Nanobody design against a Tr-type G domain-containing protein

The site on this Bacteroidota Tr-type G domain-containing protein posed a mixed chemical problem. Nonpolar side chains on a helix and strands lay beside a polar loop, so a binder had to cover a greasy surface without leaving nearby hydrogen-bonding groups buried and unpaired.

Target sequence: MEIIVLEGHSNKGKTTTIGLLHQILLQNGGTSTNKQPLGGDQNDFSDIVVNYKNLKIAIFTMGDNSTSISQAIVQYDSLGCNFFICSLSTGTPKIRAHNRINQYQNTRIQKTLSSQNISENQANNNDANQLFQLI

Starting nanobody: EVQLVESGGGLVQAGGSLRLFCAASGFTFSSLDMAWLRQAPGKRREWVALIFSSGITVYAKSVKDRFTISRDNAKNTVSLQMNSLKPEDTAIYFCAKFHLGGASFFSSWGQGTQVTVSS

Modelled complex:
């Protein structure tokens, strides 16, 4: 299983960006199995997307909880997922999550922030497309 | 709460077929994701097949193309058709609820049904 991590500060569009990636996967022949809300204020969710390149693609956006991320990685790996795509909030150590992620082939992508030259929507779409190119 | 009862286990020769049944009660079955798991002697319990409420199915690599999971929402049942059985398929088979995003993916399994595949 390969792990793709979108890193950045809380409330900076990580969940929205991974939501856009989810839509891109469905638009390119992927099928959602059963998208589940994970609770909290961020509209976090989980899913397994199937049928895109015959892959099982796990999505888990609860990036603020190091223990939950570490447990989810083990659980989705046990289901034979080829990719695990998550967010990871910066600003606190997240030691359990990092230790687990580092046991796998992994790619870390930094969240692009909006600026004078890039709207929030543009930044999120650009990051979602960057994540999509890694699958 | 959900109650699950597995049945249809037995002794079968290698290369044979068997169909397992899971009867569910005490809930809205059509909205649940369901699974079959198995536990061989001295081994951990492992999932073999998933069926989502949408009807989408996912299989473990060891059973893909040999096993078929199905559901009957009118009868509140989940079935597992097992073809081309091998001695390594010998296990206790459990039906369970399956859900993403929890602390555990599987819950509420029954007592299981024994499947024994002889060479």
């Amino acid at each position: 299983m390969e792990i793709i991590v979108l890193e950045g500060h809380s409330n900076k569009g990580k969940t929205t960006t991974i939501g856009l990636l989810h839509q891109i996967l469905l638009q390119n022949g992927g099928t959602s199995t059963n998208k589940q809300p994970l609770g909290g204020d961020q509209n976090d969710f989980s899913d397994i997307v199937v049928n895109y390149k015959n892959l099982k693609i796990a999505i888990f956006t609860m990036g603020d909880n190091s223990t939950s991320i570490s447990q989810a990685i083990v659980q989705y790996d046990s289901l034979g997922c080829n990719f695990f795509i998550c967010s990871l909030s910066t600003g606190t150590p997240k030691i359990r999550a990092h230790n687990r992620i580092n046991q796998y082939q992994n790619t870390r992508i930094q969240k692009t922030l909006s600026s004078q030259n890039i709207s929030e929507n543009q930044a999120n779409n650009n990051d979602a497309n960057q994540l999509f190119q890694l699958i | 709460e959900v109650q699950l009862v597995e049945s249809g286990g037995g002794l079968v020769q290698a290369g044979g077929s068997l169909r397992l049944f899971c009867a569910a009660s005490g809930f809205t079955f059509s909205s649940l994701d369901m699974a079959w798991l198995r536990q061989a002697p001295g081994k951990r319990r492992e999932w073999v097949a998933l069926i989502f409420s949408s009807g989408i199915t996912v299989y473990a690599k060891s059973v893909k193309d040999r096993f078929t999971i199905s559901r009957d929402n009118a009868k509140n049942t989940v079935s597992l058709q097992m073809n081309s059985l091998k001695p390594e398929d010998t296990a206790i088979y459990f039906c369970a609820k399956f859900h993403l995003g929890g602390a555990s993916f599987f819950s509420s399994w029954g007592q299981g049904t024994q499947v024994t595949v002889s060479s």

Structures and outcomes alike were computed, so every expectation about binding came from a predicted interface, never a measurement. Numbering ran sequentially along each chain, without an antibody scheme.

Initially, the binder's Asp33, Phe52 and Ile56 met the target loop from Thr31 to Asn34. Its Trp47, Phe98 and Phe105 gathered around the target's helical Leu79, while its Leu100 lay against target Asp47, Ile48 and Tyr76. Each step was made from, and compared with, the parent sequence, meaning the best design so far.

1. S31T with L100M was expected to leave affinity about unchanged. Binder position 31, in CDR1, had no lasting target contact in either form. In CDR3, methionine kept leucine's contact with target Ile48 but exchanged Asp47 and Tyr76 for Asn34, apparently an even trade. Neither replacement was kept.

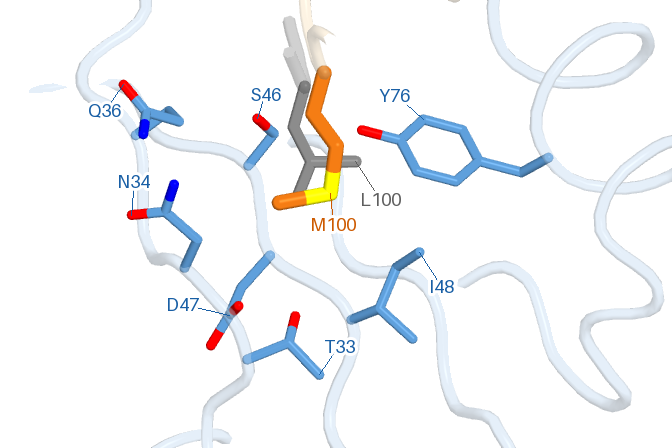
L100M is shown with the old side chain gray, the new one orange, and target residues, including Asn34, Asp47, Ile48 and Tyr76, blue. These views use one predicted model apiece and draw its polar contacts as dashes; only those that persist from model to model count as bonds in the text.

2. F52Y was expected to reduce affinity sharply and was discarded. The CDR2 phenylalanine had rested on target Thr33 and Asn34; with tyrosine, the complex could not be modelled reliably. Only a hydroxyl had been added, suggesting that the ring tip lacked room or a hydrogen-bond partner.

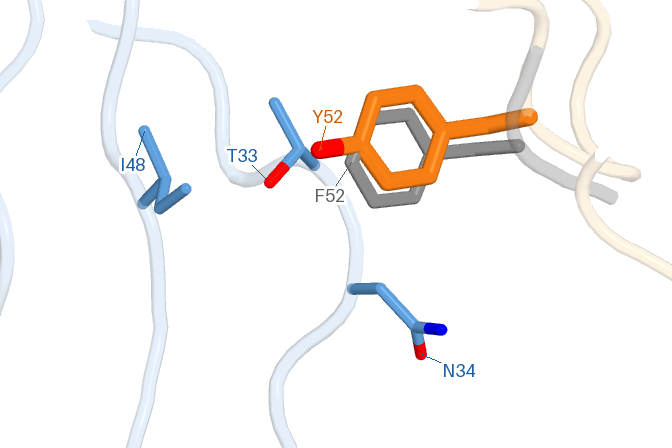
F52Y is shown beside target Thr33, Asn34 and Ile48.

3. Together, F52T and S104G were expected to reduce affinity greatly, and both were dropped. No dependable binding geometry emerged. Threonine removed the ring covering target Thr33 and Asn34, while glycine may have loosened CDR3 where serine had grazed target Gln75. Their effects could not be separated.

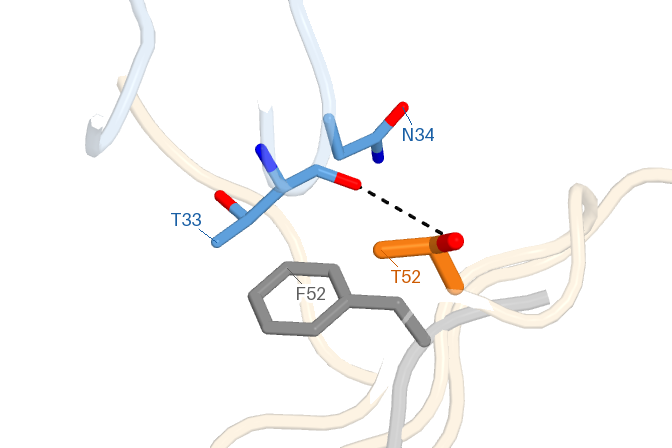
F52T appears with target Thr33 and Asn34.

4. F98V plus G101I was expected to reduce affinity, so the parent sequence stood. Within CDR3, Ile101 settled against target Gln36 and Leu38, but Val98 no longer reached target Leu79, and binder Leu100 lost target Asp47 and Tyr76. Either the missing ring or the added branched bulk could have disturbed the loop.

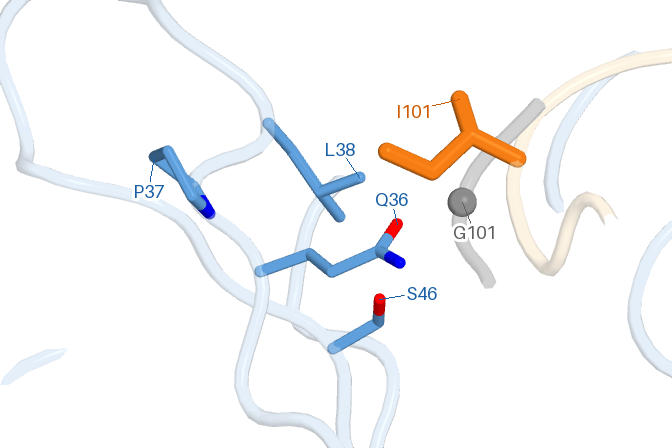
G101I is drawn among target Gln36, Pro37, Leu38 and Ser46.

5. With L100M and A103P, expected affinity stayed about level, and neither was adopted. Met100 retained leucine's partners and added target Asn34. Pro103 preserved the backbone hydrogen bond to target Gln75; since proline has no amide hydrogen, that bond presumably used its carbonyl.

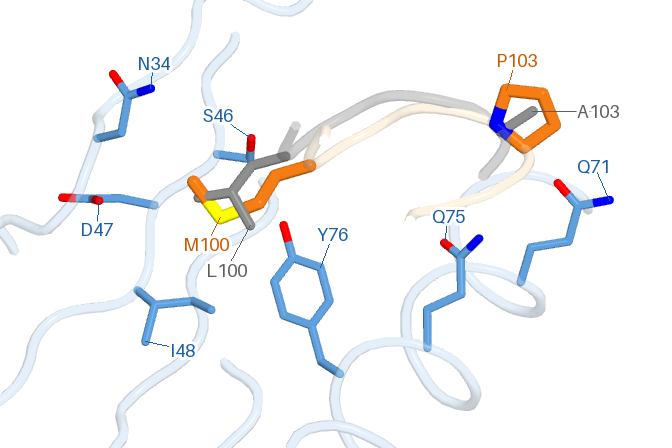
L100M and A103P are shown with target Asn34, Asp47, Ile48, Gln75 and Tyr76.

6. D33E and I56T were expected to reduce affinity substantially and were set aside. Binder Asp33 had hydrogen-bonded to target Asn34, and binder Ile56 had covered target Thr31 and Thr33. The variant could not be placed with confidence. A longer acid might have overshot its partner, or threonine might have offered too little nonpolar surface.

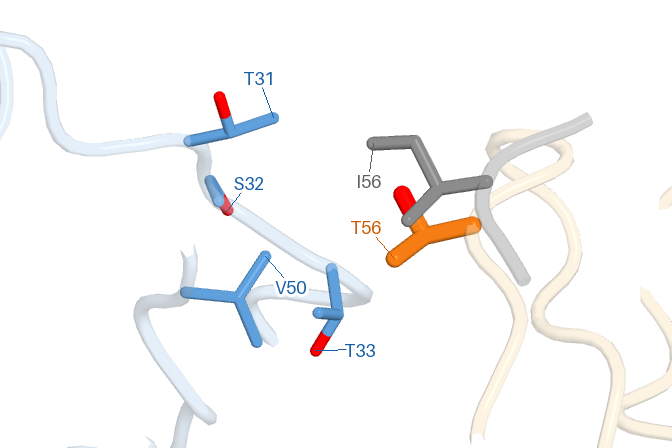
I56T appears near target Thr31, Ser32, Thr33 and Val50.

7. L100M alone made little difference to expected affinity and was not retained. Methionine touched target Asn34, Asp47 and Ile48 but gave up Tyr76. As in steps 1 and 5, a flexible nonpolar chain of similar size seemed an adequate substitute for leucine.

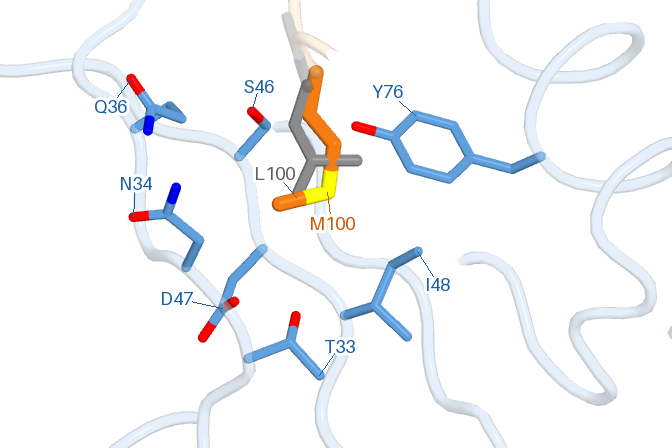
L100M is drawn with target Asn34, Asp47, Ile48 and Tyr76.

8. The pair M34V and A103F was expected to reduce affinity and was rejected. Binder position 34 made no persistent target contact before or after. Phe103 only brushed target Gln75, losing alanine's backbone hydrogen bond. That loss was a plausible cause, although an internal effect of Val34 remained possible.

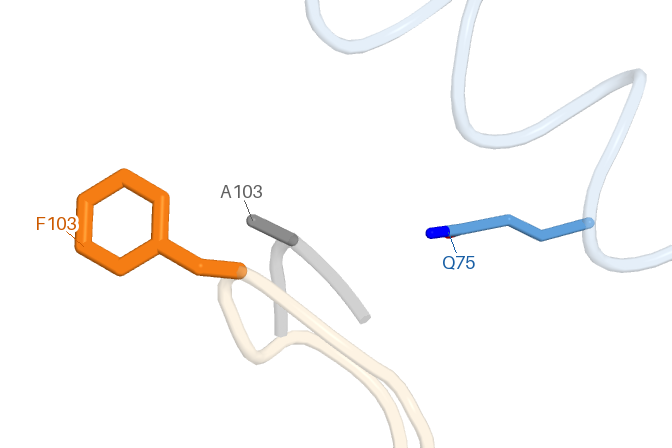
A103F is shown beside target Gln75.

9. S54K with H99S was expected to enhance affinity, and both entered the parent sequence. In CDR2, Ser54 had skimmed target Thr33, and lysine skimmed both Ser32 and Thr33. Binder position 99 had no steady partner on the target in either form. These contacts did not explain the gain.

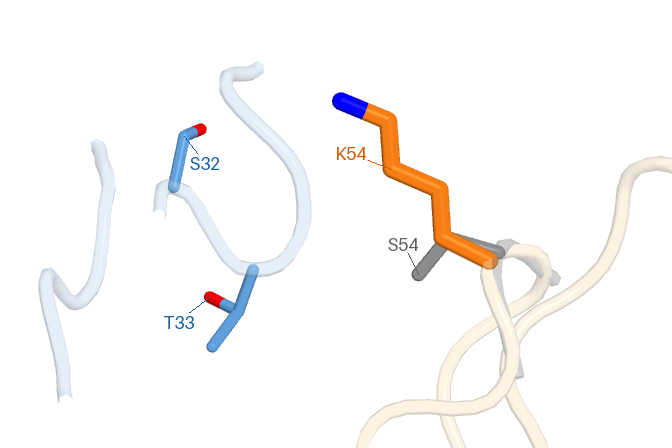
S54K appears with target Ser32 and Thr33.

10. L50M and S53H were expected to reduce affinity severely and went no further. These CDR2 positions had made only glancing contact, Leu50 with target Leu79 and Ser53 with target Asn34. Crowding by a longer or bulkier side chain was conceivable, but there was no trustworthy model of the complex to inspect.

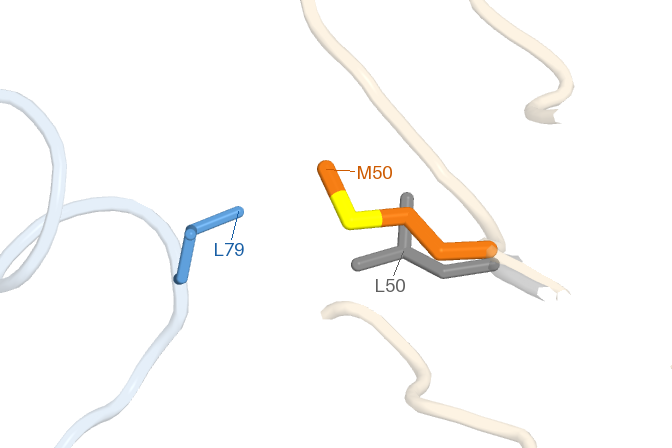
L50M is drawn next to target Leu79.

11. Combining L50M with I56T was expected to reduce affinity greatly, leaving the parent sequence in place. The binding geometry again became uncertain. Both replacements altered branched nonpolar residues, one near target Leu79 and one on target Thr31 and Thr33. Each had now featured in two large losses, though never alone.

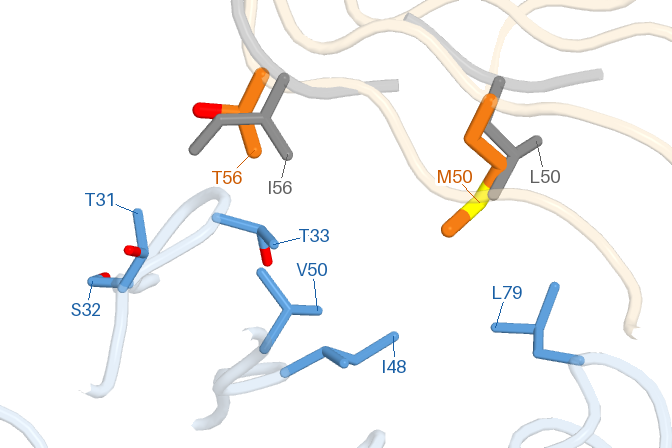
I56T and L50M are shown with target Thr31, Thr33, Val50 and Leu79.

12. L100Y was expected to reduce affinity and was not kept. Tyrosine maintained packing with target Ile48 and Tyr76, added Asn34 and hydrogen-bonded to Thr33, but lost Asp47. Given the tolerance for methionine, the rigid, polar-tipped ring probably fitted less comfortably, despite its new bond.

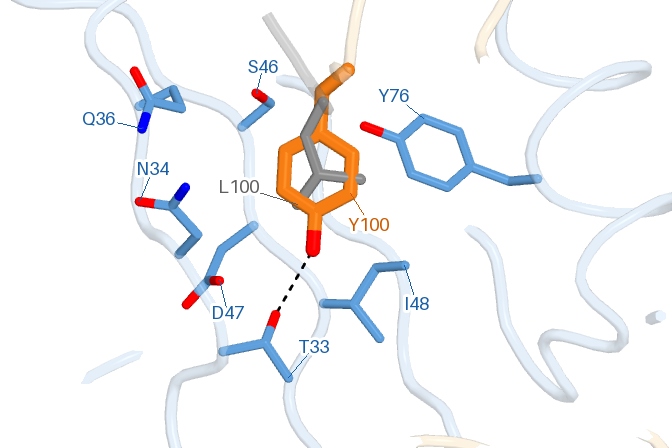
L100Y appears among target Thr33, Asn34, Asp47, Ile48 and Tyr76.

13. F52Q alongside L100Y was expected to reduce affinity steeply, and both were discarded. No reliable complex was obtained. The loss exceeded that of L100Y alone, suggesting that polar glutamine could not replace the flat phenyl face over target Thr33 and Asn34.

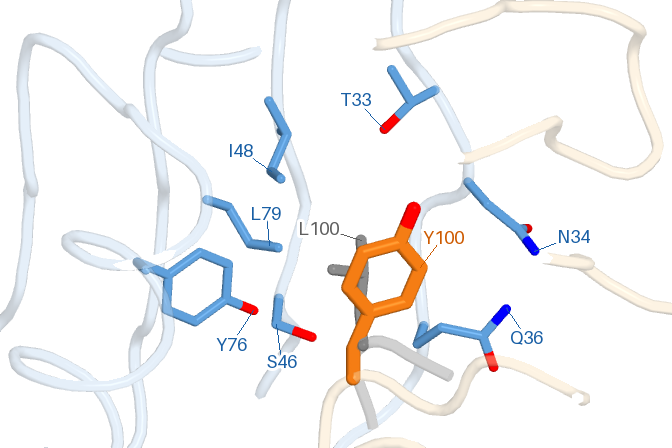
L100Y is laid onto the earlier design's pose, near target Thr33, Asn34, Ile48 and Tyr76.

14. V58F and S104K were expected to enhance affinity and were carried forward. In CDR2, Val58 had packed only against target Lys56, whereas phenylalanine also reached Ile48 and Val50. Lys104, like serine, merely grazed target Gln75. Binder Leu100 gained a backbone hydrogen bond to target Ser46, while binder Ile56 lost target Thr31. Broader nonpolar coverage was a likely explanation, but neither replacement was isolated.

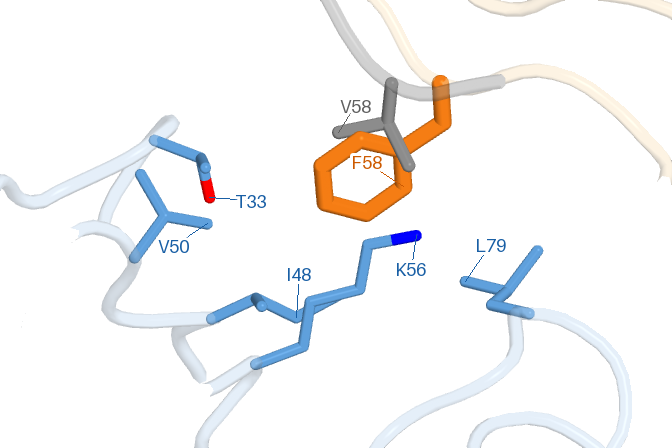
V58F is shown with target Thr33, Ile48, Val50, Lys56 and Leu79.

15. G101Y with F105T was expected to reduce affinity heavily and was rejected. Tyr101 reached target Leu38 and Met62. Thr105 hydrogen-bonded to target Gln75 but surrendered phenylalanine's packing on Tyr76 and Leu79. Binder Phe98 also left Leu79, and the parent sequence's hydrogen bonds from Lys54 and Leu100 to target Ser32 and Ser46 disappeared. Uncovering the helix may have outweighed the new contacts.

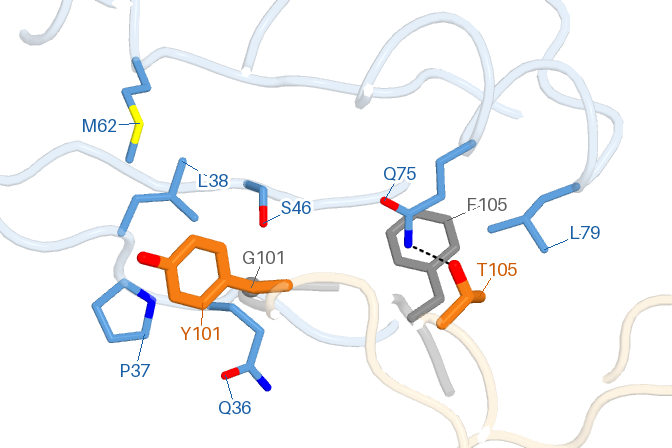
G101Y and F105T appear with target Leu38, Met62, Gln75 and Leu79.

16. The single replacement L100K was expected to reduce affinity, so leucine stayed. Lysine formed hydrogen bonds with target Asn34 and Gln36 but lost the Ser46 bond and Tyr76 packing. Binder Lys54 also lost its bond to target Ser32. Partly burying a charge beside target Ile48 probably cost more than the new bonds returned.

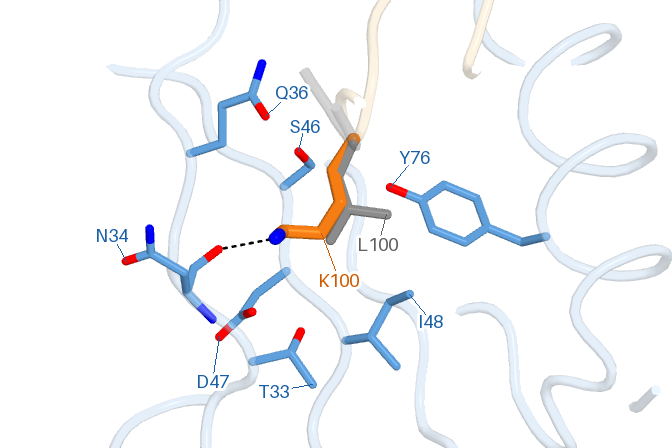
L100K is drawn among target Asn34, Gln36, Ser46, Ile48 and Tyr76.

17. D33N and K104L left expected affinity much the same and were not adopted. Asn33 lost the hydrogen bond to target Asn34, while Leu104 gained packing and a backbone bond with target Gln75. Around target Leu79, binder Phe58 and Leu100 moved in as Phe98 withdrew. Binder Trp47 lost its bond to target Ser78, Phe58 left target Val50, and binder Lys64 approached the like-charged target Lys56. Gains and losses apparently cancelled.

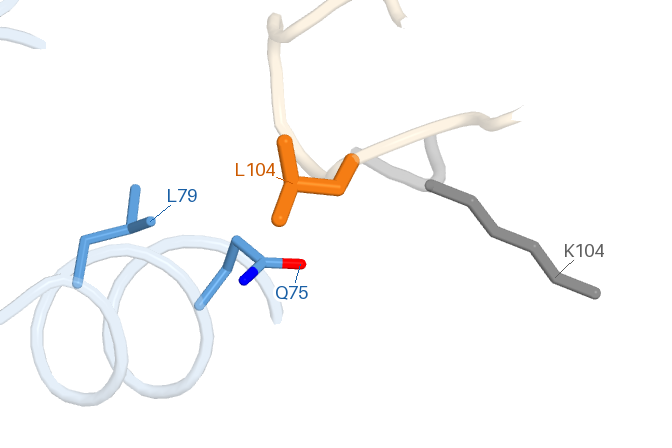
K104L is shown beside target Gln75 and Leu79.

18. G101A was expected to enhance affinity and joined the parent sequence. Glycine had only skirted target Gln36, Pro37, Leu38 and Ser46, whereas alanine packed against Gln36. Binder Phe58 gained target Thr33, and binder Phe105 gained a backbone hydrogen bond to target Gln75. One methyl group may have filled a small gap and steadied CDR3.

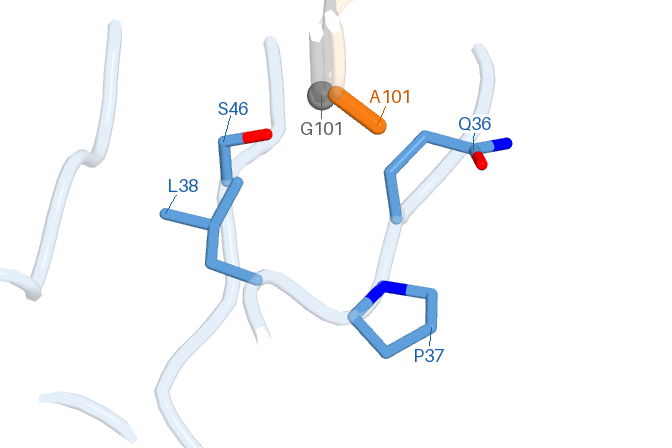
G101A appears with target Gln36, Pro37, Leu38 and Ser46.

The best design overall carried S54K, V58F, H99S, G101A and S104K, which together were expected to enhance affinity greatly over the starting nanobody. Its interface was predicted with confidence.

Final sequence: EVQLVESGGGLVQAGGSLRLFCAASGFTFSSLDMAWLRQAPGKRREWVALIFSKGITFYAKSVKDRFTISRDNAKNTVSLQMNSLKPEDTAIYFCAKFSLAGAKFFSSWGQGTQVTVSS

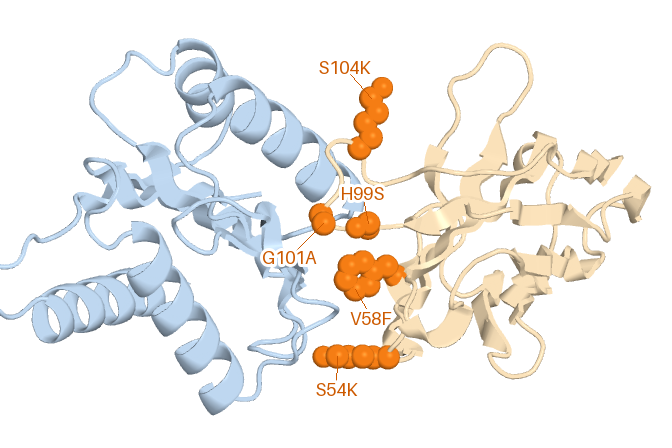
The whole final complex is shown with the target pale blue, the binder pale orange, and side chains differing from the start as orange spheres.

Overall, the predictions favored nonpolar coverage edged with hydrogen bonds. Binder Trp47, Leu50, Phe98 and Phe105 surrounded target Leu79, while binder Phe58 and Leu100 covered target Ile48. Binder Phe52 and Ile56 lay on the polar loop, where binder Asp33 and Lys54 bonded to target Asn34 and the Ser32 backbone. The CDR3 backbone bonded to target Ser46 and Gln75.

Single replacements gave the clearest predicted preferences for the binder: phenylalanine over tyrosine at 52, leucine or methionine over tyrosine or lysine at 100, and alanine over glycine at 101. Paired replacements argued more tentatively for an aromatic ring at 58, and against shrinking Phe98 or Phe105, placing large side chains at 101 or 103, or introducing Met50 or Thr56. Above all, the predictions favored close nonpolar fit over extra hydrogen bonds gained at its expense.